An asparagine on a strand of the target, a DUF4440 domain-containing protein from an unclassified Pedobacter, sits at the heart of this site, hydrogen-bonded to two loops of the starting nanobody. All structures and changes in binding described here are computational predictions, not observations.

Target: MNREEDKQEAVKVVDQFYDRVAEGKYEAVDALFSSEFWKVTSKEKLHNLLIKKKEKLGKLNTKLLAKWETKRIESSNPSSNYALLYDNKYDKFEAKESFRLVMEKNQIKIIAFNINSDAFLQ

Starting nanobody: QVQLQESGGGLVQAGGSLRLSCAASGYTFSAYIMGWYRQAPGKEREFVAAISWSGRTKYADSVKGRFTISRDNAKNTVYLQMNSLKPEDTAVYYCAANPQNRGGEEYWGQGTQVTVSS

Computed backbone of the complex, before any changes:
Amino acid sequence: MNREEDKQEAVKVVDQFYDRVAEGKYEAVDALFSSEFWKVTSKEKLHNLLIKKKEKLGKLNTKLLAKWETKRIESSNPSSNYALLYDNKYDKFEAKESFRLVMEKNQIKIIAFNINSDAFLQ
Amino acid sequence: QVQLQESGGGLVQAGGSLRLSCAASGYTFSAYIMGWYRQAPGKEREFVAAISWSGRTKYADSVKGRFTISRDNAKNTVYLQMNSLKPEDTAVYYCAANPQNRGGEEYWGQGTQVTVSS
Repeated sequence: MNREEDKQEAVKVVDQFYDRVAEGKYEAVDALFSSEFWKVTSKEKLHNLLIKKKEKLGKLNTKLLAKWETKRIESSNPSSNYALLYDNKYDKFEAKESFRLVMEKNQIKIIAFNINSDAFLQ
Repeated sequence: QVQLQESGGGLVQAGGSLRLSCAASGYTFSAYIMGWYRQAPGKEREFVAAISWSGRTKYADSVKGRFTISRDNAKNTVYLQMNSLKPEDTAVYYCAANPQNRGGEEYWGQGTQVTVSS
């Protein structure tokens, strides 16, 4: 539970997410997401969210890992789960952004991504 | 994974008040925009209110001035204070996390019945 090395590995995946988003490389962002994520949303929906995120928030200025949790289930069918919460500051707004990640085929993949910001209040 | 449990529903007379609570379990409650939705028999589920992590709110026109959404991030709980209730407010009320998150999962409670008698 809550192993520092597991957190560090999950953070590397999220860093790639933020780097690719900042560069506008949305196709490259797709590769960071799990097959389970794609069962409930489309690539078009994710890309539209990321475009809207840039429009509403602007450029990411500060990202801060505020909270994290990791869990390994060691059994005949092992699994690894990661939860990361970021407190981010953008040009226009602050946002709390969360990631759930899983080990899939020996790679850490994002299975859920969420944005909580005043900019996204409907 | 997030689990949501509503409470506080019941029978109330028109003009009365009721306070709903939604207890959330899960790691990152503060990362969710929280909302209340309702569904009357034979109708589609409709938006009632939403609240961001900082406390900014949005309401459906039909409830503005009568309902107040709030959240307590320390207690992982969302509230809906319903005042000046009308028979047309009768519905099952659902708590939801990320009900409009198009890039991820959304979570719903099982609902709590509110019945407003004339």

Numbering is sequential along each chain, not by an antibody scheme. The asparagine is target Asn116. Mutations are always in the binder, and each mutant is compared with the incumbent, the best design so far.

## Mutant 1: S30T

Ser30 in CDR1 rests against target Lys96 and hydrogen-bonds through its backbone to target Asn116. The calculation is indifferent to S30T, so the starting design stays. Threonine keeps both contacts, as expected of a similar side chain on a backbone-mediated bond.

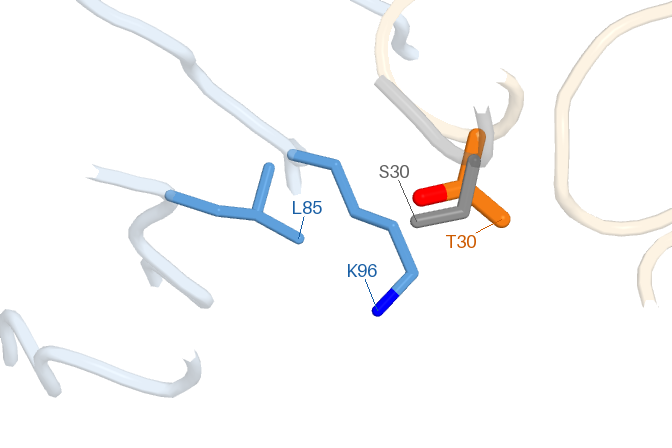
S30T near target Leu85 and Lys96, with the old side chain gray, the new one orange and target residues blue. Only one of the repeated predictions is pictured each time, with dashes for its possible hydrogen bonds; the text follows the consensus of the predictions, so the two can differ.

## Mutant 2: Y32K

Tyr32 in CDR1 lies against target Asn114, its backbone bonded to target Asn116. Y32K is disfavored by the calculation and dropped. No reliable pose emerges; a flexible, charged chain may be a poor substitute for a flat ring here.

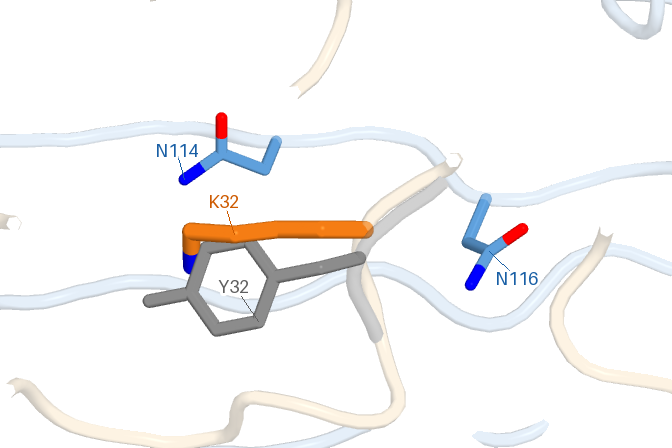
Y32K with target Asn114 and Asn116.

## Mutant 3: Y32F, I33L, R102T

Besides Tyr32, this changes its neighbor Ile33, which contacts target Asn116, Phe120 and Leu121, and CDR3's Arg102, which grazes target Thr41. The calculation favors the trio, making it the incumbent.

Phe32 keeps tyrosine's contacts, suggesting the hydroxyl is dispensable. Leu33 meets only target Leu121, and Thr102 brushes target Leu49 and Ile115. Binder Ser52 settles against target Asp118, while binder Tyr27 loses its bond to target Lys67. No single mutation can be credited.

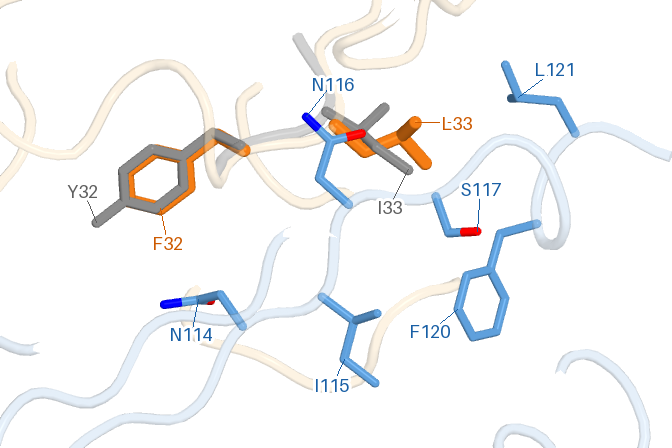
I33L and Y32F with target Asn114 through Ser117, Phe120 and Leu121.

## Mutant 4: R56H

Arg56 in CDR2 leans on target Asp118 and Leu121. R56H is disfavored, and the incumbent stands. The model cannot place this mutant with confidence, leaving the cause unclear.

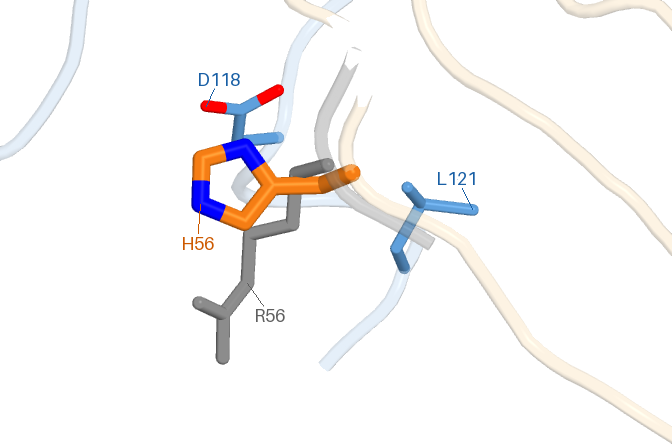
R56H with target Asp118 and Leu121.

## Mutant 5: G103D

Gly103 in CDR3 just reaches target Leu49. The calculation strongly disfavors G103D, which is discarded. There is no dependable pose, but aspartate plausibly brings bulk and charge into a tight, largely nonpolar spot.

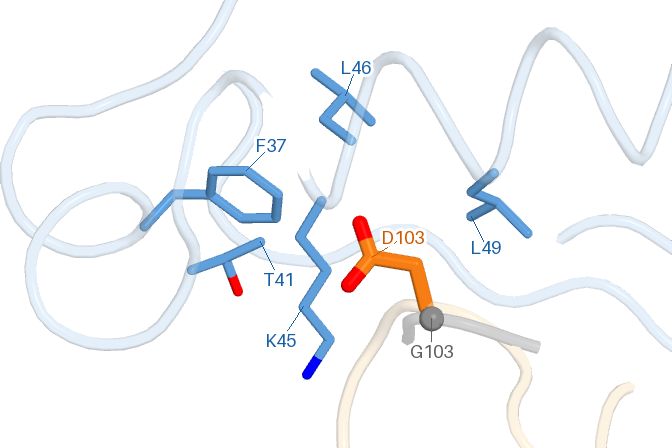
G103D with target Phe37, Thr41, Lys45, Leu46 and Leu49.

## Mutant 6: E105Y

Glu105 in CDR3, initially salt-bridged to target Arg100, only grazes target Asn114 in the incumbent. E105Y is disfavored and set aside. The ring hardly reaches target Val40, so it seems to add little. Binder Ala31 gains a backbone bond to target Asn116, but binder Ser52 loses its packing against target Asp118.

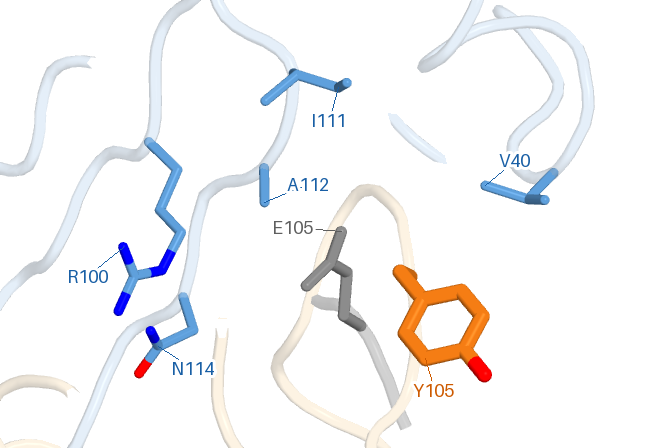
E105Y with target Val40, Arg100, Ile111, Ala112 and Asn114.

## Mutant 7: R56Y

R56Y puts a large ring where Arg56 meets target Asp118 and Leu121. The calculation rates it about level, and arginine stays. Tyrosine keeps both contacts and adds packing and a hydrogen bond with target Gln122. Apparently the positive charge is not essential, and extra contacts need not pay.

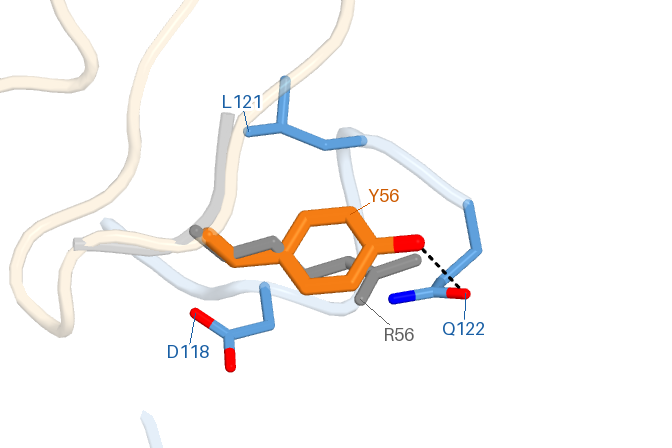
R56Y with target Asp118, Leu121 and Gln122.

## Mutant 8: E105R

E105R reverses the charge of Glu105, still in faint contact with target Asn114. Favored by the calculation, it becomes the incumbent.

Arg105 lies against target Val40. Elsewhere in CDR3, Thr102 meets target Phe120, and the backbones of Gln100 and Gly104 bond to target Lys52 and Thr41, respectively. The long, flexible side chain probably lets the whole loop seat better than tyrosine does.

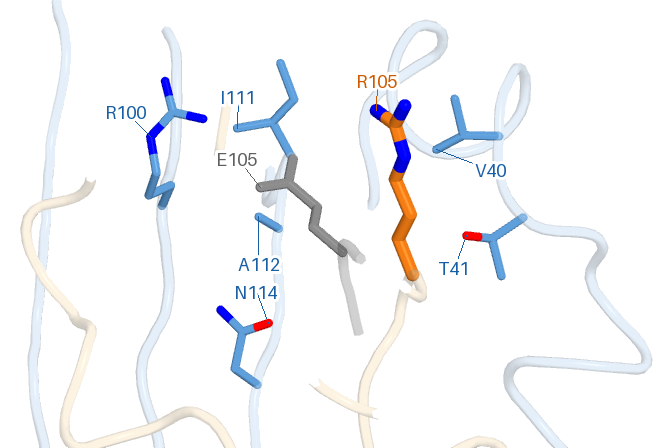
E105R with target Val40, Thr41, Arg100, Ile111, Ala112 and Asn114.

## Mutant 9: L33T, N101V

Leu33 contacts target Leu121, and CDR3's Asn101 contacts target Leu49. The pair is heavily disfavored and goes no further. No trustworthy pose results. Threonine may weaken a hydrophobic contact, or branched valine may strain CDR3; the two cannot be separated.

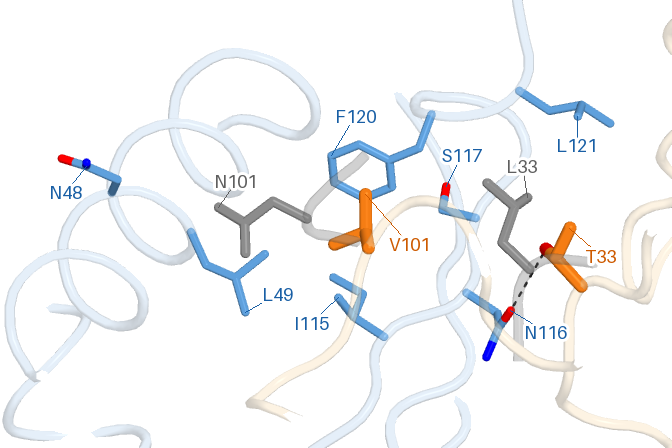
L33T and N101V with target Asn48, Leu49, Ile115 through Ser117, Phe120 and Leu121.

## Mutant 10: T28E, S30T, R56H

In CDR1, Thr28 skims target Ser98 and the Ser30 backbone bonds to target Asn116; in CDR2, Arg56 rests on target Asp118 and Leu121. The calculation favors this combination, and all three mutations carry forward.

Glu28 packs against target Ser98 and forms a salt bridge with target Arg100. Thr30 adds contact with target Lys96, and His56 keeps arginine's partners. The bridge is a tempting explanation, since S30T alone was neutral and R56H disfavored, but those results came from earlier backgrounds.

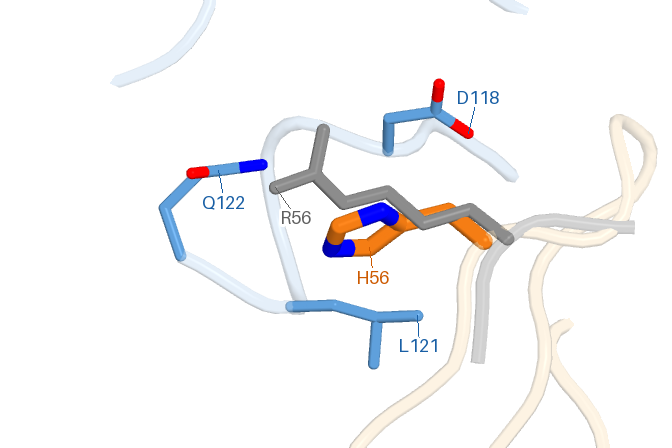
R56H with target Asp118, Leu121 and Gln122.

## Mutant 11: E28G, E106T

This removes Glu28, with its contacts to target Ser98 and Arg100, and replaces CDR3's Glu106, which grazes target Lys45. The pair is favored and takes over as incumbent.

Neither new residue holds a steady contact, so the salt bridge is dispensable. Binder Tyr27 gains bonds to the backbone of target Lys67 and Trp68, and binder Ala31 pairs backbones with target Asn116, though binder Trp53 loses a bond there. Glycine may let CDR1 settle, but its effect is not isolated.

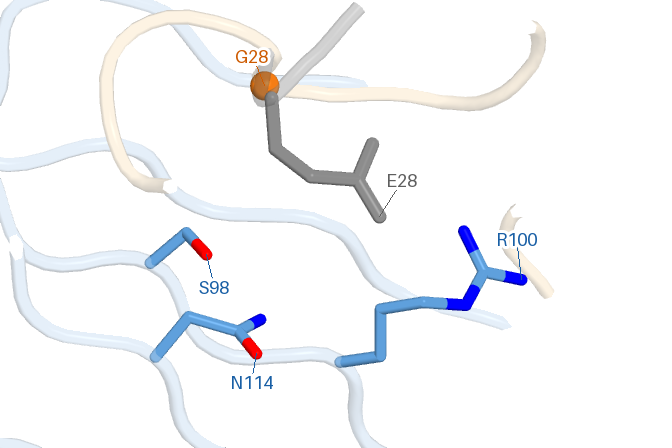
E28G with target Ser98, Arg100 and Asn114.

## Mutant 12: G103L

Gly103 now lightly touches target Leu49, Phe113 and Asn114. G103L is strongly disfavored by the calculation, so glycine stays.

Leucine packs against target Phe37, Leu46, Leu49 and Phe113, a good chemical match. However, binder Thr102 loses its backbone pairing with target Ile115 and its contact with target Phe120, and binder Gln100 loses its bond to target Lys52. The added bulk likely displaces the loop.

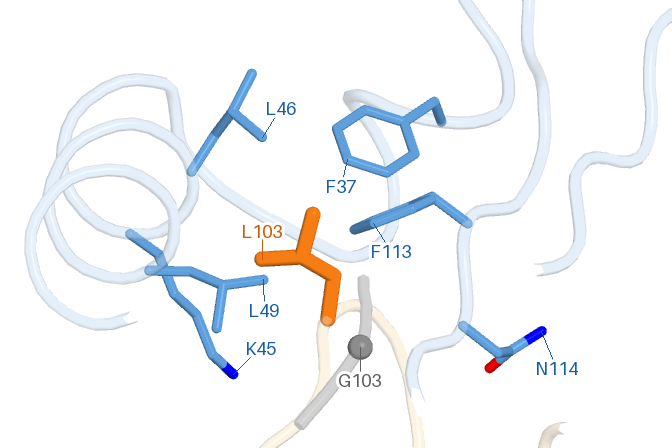
G103L with target Phe37, Lys45, Leu46, Leu49, Phe113 and Asn114.

## Mutant 13: Y27N, K58D, N98F

Tyr27 in CDR1 bonds to the backbone of target Lys67 and Trp68 and lies against target Glu69 and Ala83. Lys58 in CDR2 contacts target Leu121, and Asn98 in CDR3 hydrogen-bonds to target Asn114. The calculation disfavors the set by a wide margin, and it is dropped. The pose is uncertain. Disturbing all three loops at once may cost too much, though no one mutation can be blamed.

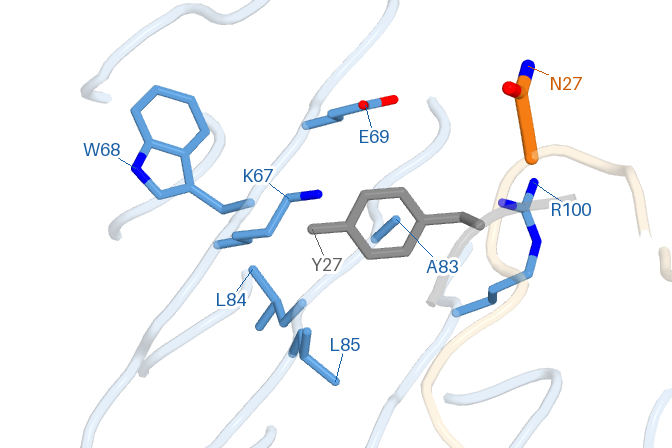
Y27N laid onto the incumbent's pose, with target Lys67 through Glu69, Ala83 through Leu85, and Arg100.

## Mutant 14: I51V

Ile51 in CDR2 makes only glancing contact with target Leu121. I51V is favored and becomes the incumbent. Valine touches that leucine just as lightly, so the contacts do not explain the gain.

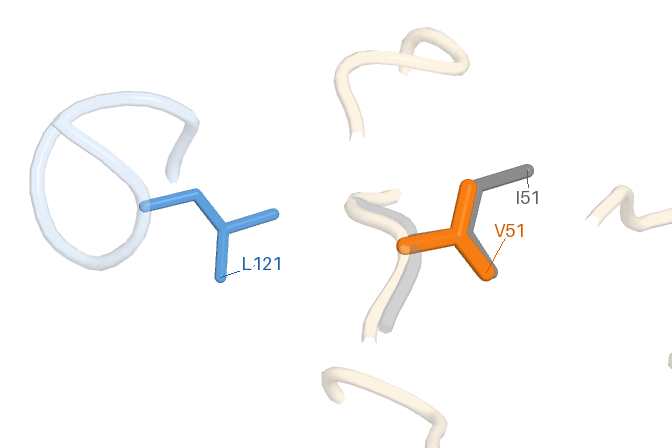
I51V with target Leu121.

## Mutant 15: G103F

G103F places a ring where Gly103 skims target Leu49, Phe113 and Asn114. It is sharply disfavored, leaving the incumbent in place.

Phenylalanine reaches target Leu49, Leu50, Lys53, Phe113 and Ile115. As with leucine, the CDR3 backbone bonds to target Ile115 and Lys52 disappear, and binder Lys58 also leaves target Leu121. Charged, aliphatic and aromatic replacements all fare badly, suggesting the loop needs glycine's small size or backbone freedom.

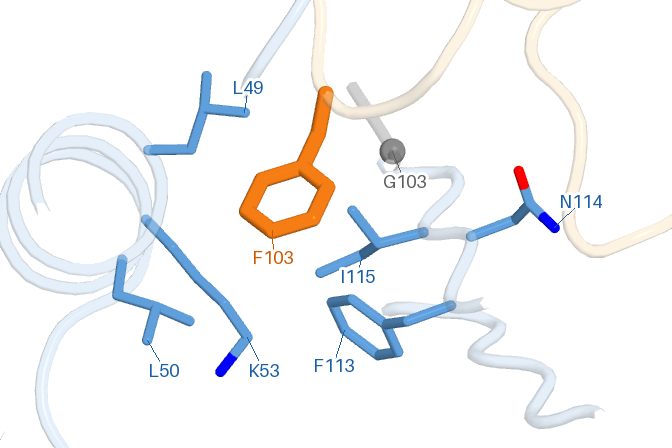
G103F with target Leu49, Leu50, Lys53 and Phe113 through Ile115.

## Mutant 16: P99A

Pro99 in CDR3 has no lasting contact with the target. The calculation favors P99A, and it is kept. Alanine makes no steady contact either, while binder Leu33 loses target Phe120 and binder Gln100 loses its bond to target Lys52. The contacts offer no explanation, though removing proline may relax the loop.

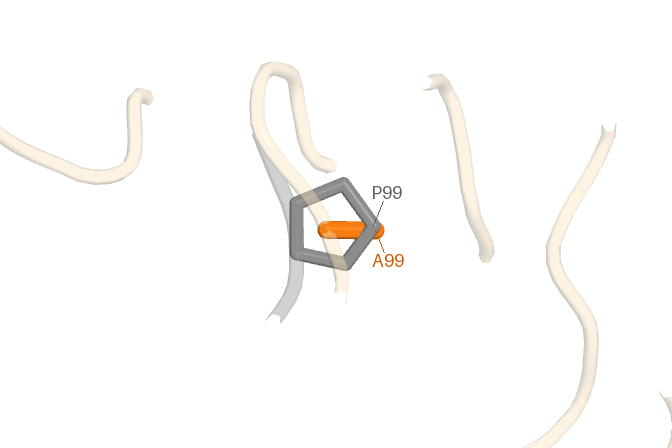
P99A, with no target residue close enough to draw.

## What the target wants

The P99A mutant is the best design overall, strongly favored over the start and with a confidently predicted interface. It carries T28G, S30T, Y32F, I33L, I51V, R56H, P99A, R102T, E105R and E106T.

Final nanobody: QVQLQESGGGLVQAGGSLRLSCAASGYGFTAFLMGWYRQAPGKEREFVAAVSWSGHTKYADSVKGRFTISRDNAKNTVYLQMNSLKPEDTAVYYCAANAQNTGGRTYWGQGTQVTVSS

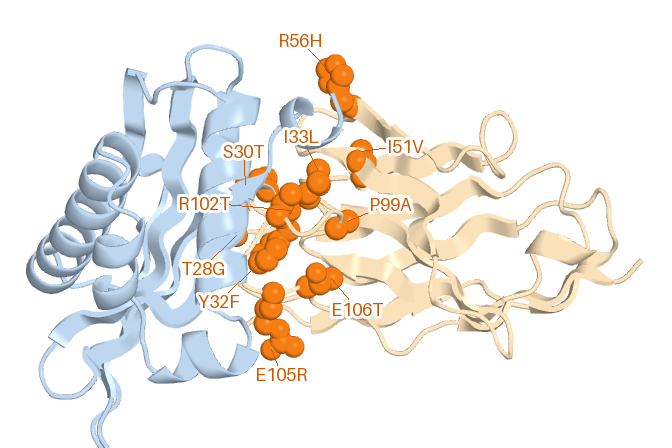
The final complex, target pale blue and binder pale orange, with side chains that differ from the start as orange spheres.

The predictions favor a binder whose backbone hydrogen-bonds along the target strand from Phe113 to Asn116. Binder Thr30, Phe32 and Trp53 engage target Asn116, while binder Thr102 and Gly104 pair with target Ile115 and Phe113.

Around this core, the modelled interface uses binder Tyr27 against target Lys67 to Glu69, an aromatic ring at 32 and Asn98 beside target Asn114, and a hydrophobic residue at 33 against target Leu121. The small hydroxyls of binder Ser52 and Ser54 serve target Asp118, although neither was varied. The calculation prefers arginine at binder position 105, against target Val40, along with valine at 51 and alanine at 99. Position 56 accepts rings, depending on the ring and the background, and 28 needs no side chain.

The predictions argue against lysine at 32, tyrosine at 105 and, most strongly, replacing Gly103. Filling the target's hydrophobic patch from that position adds contacts, but appears to cost the backbone pairing that holds CDR3 in place.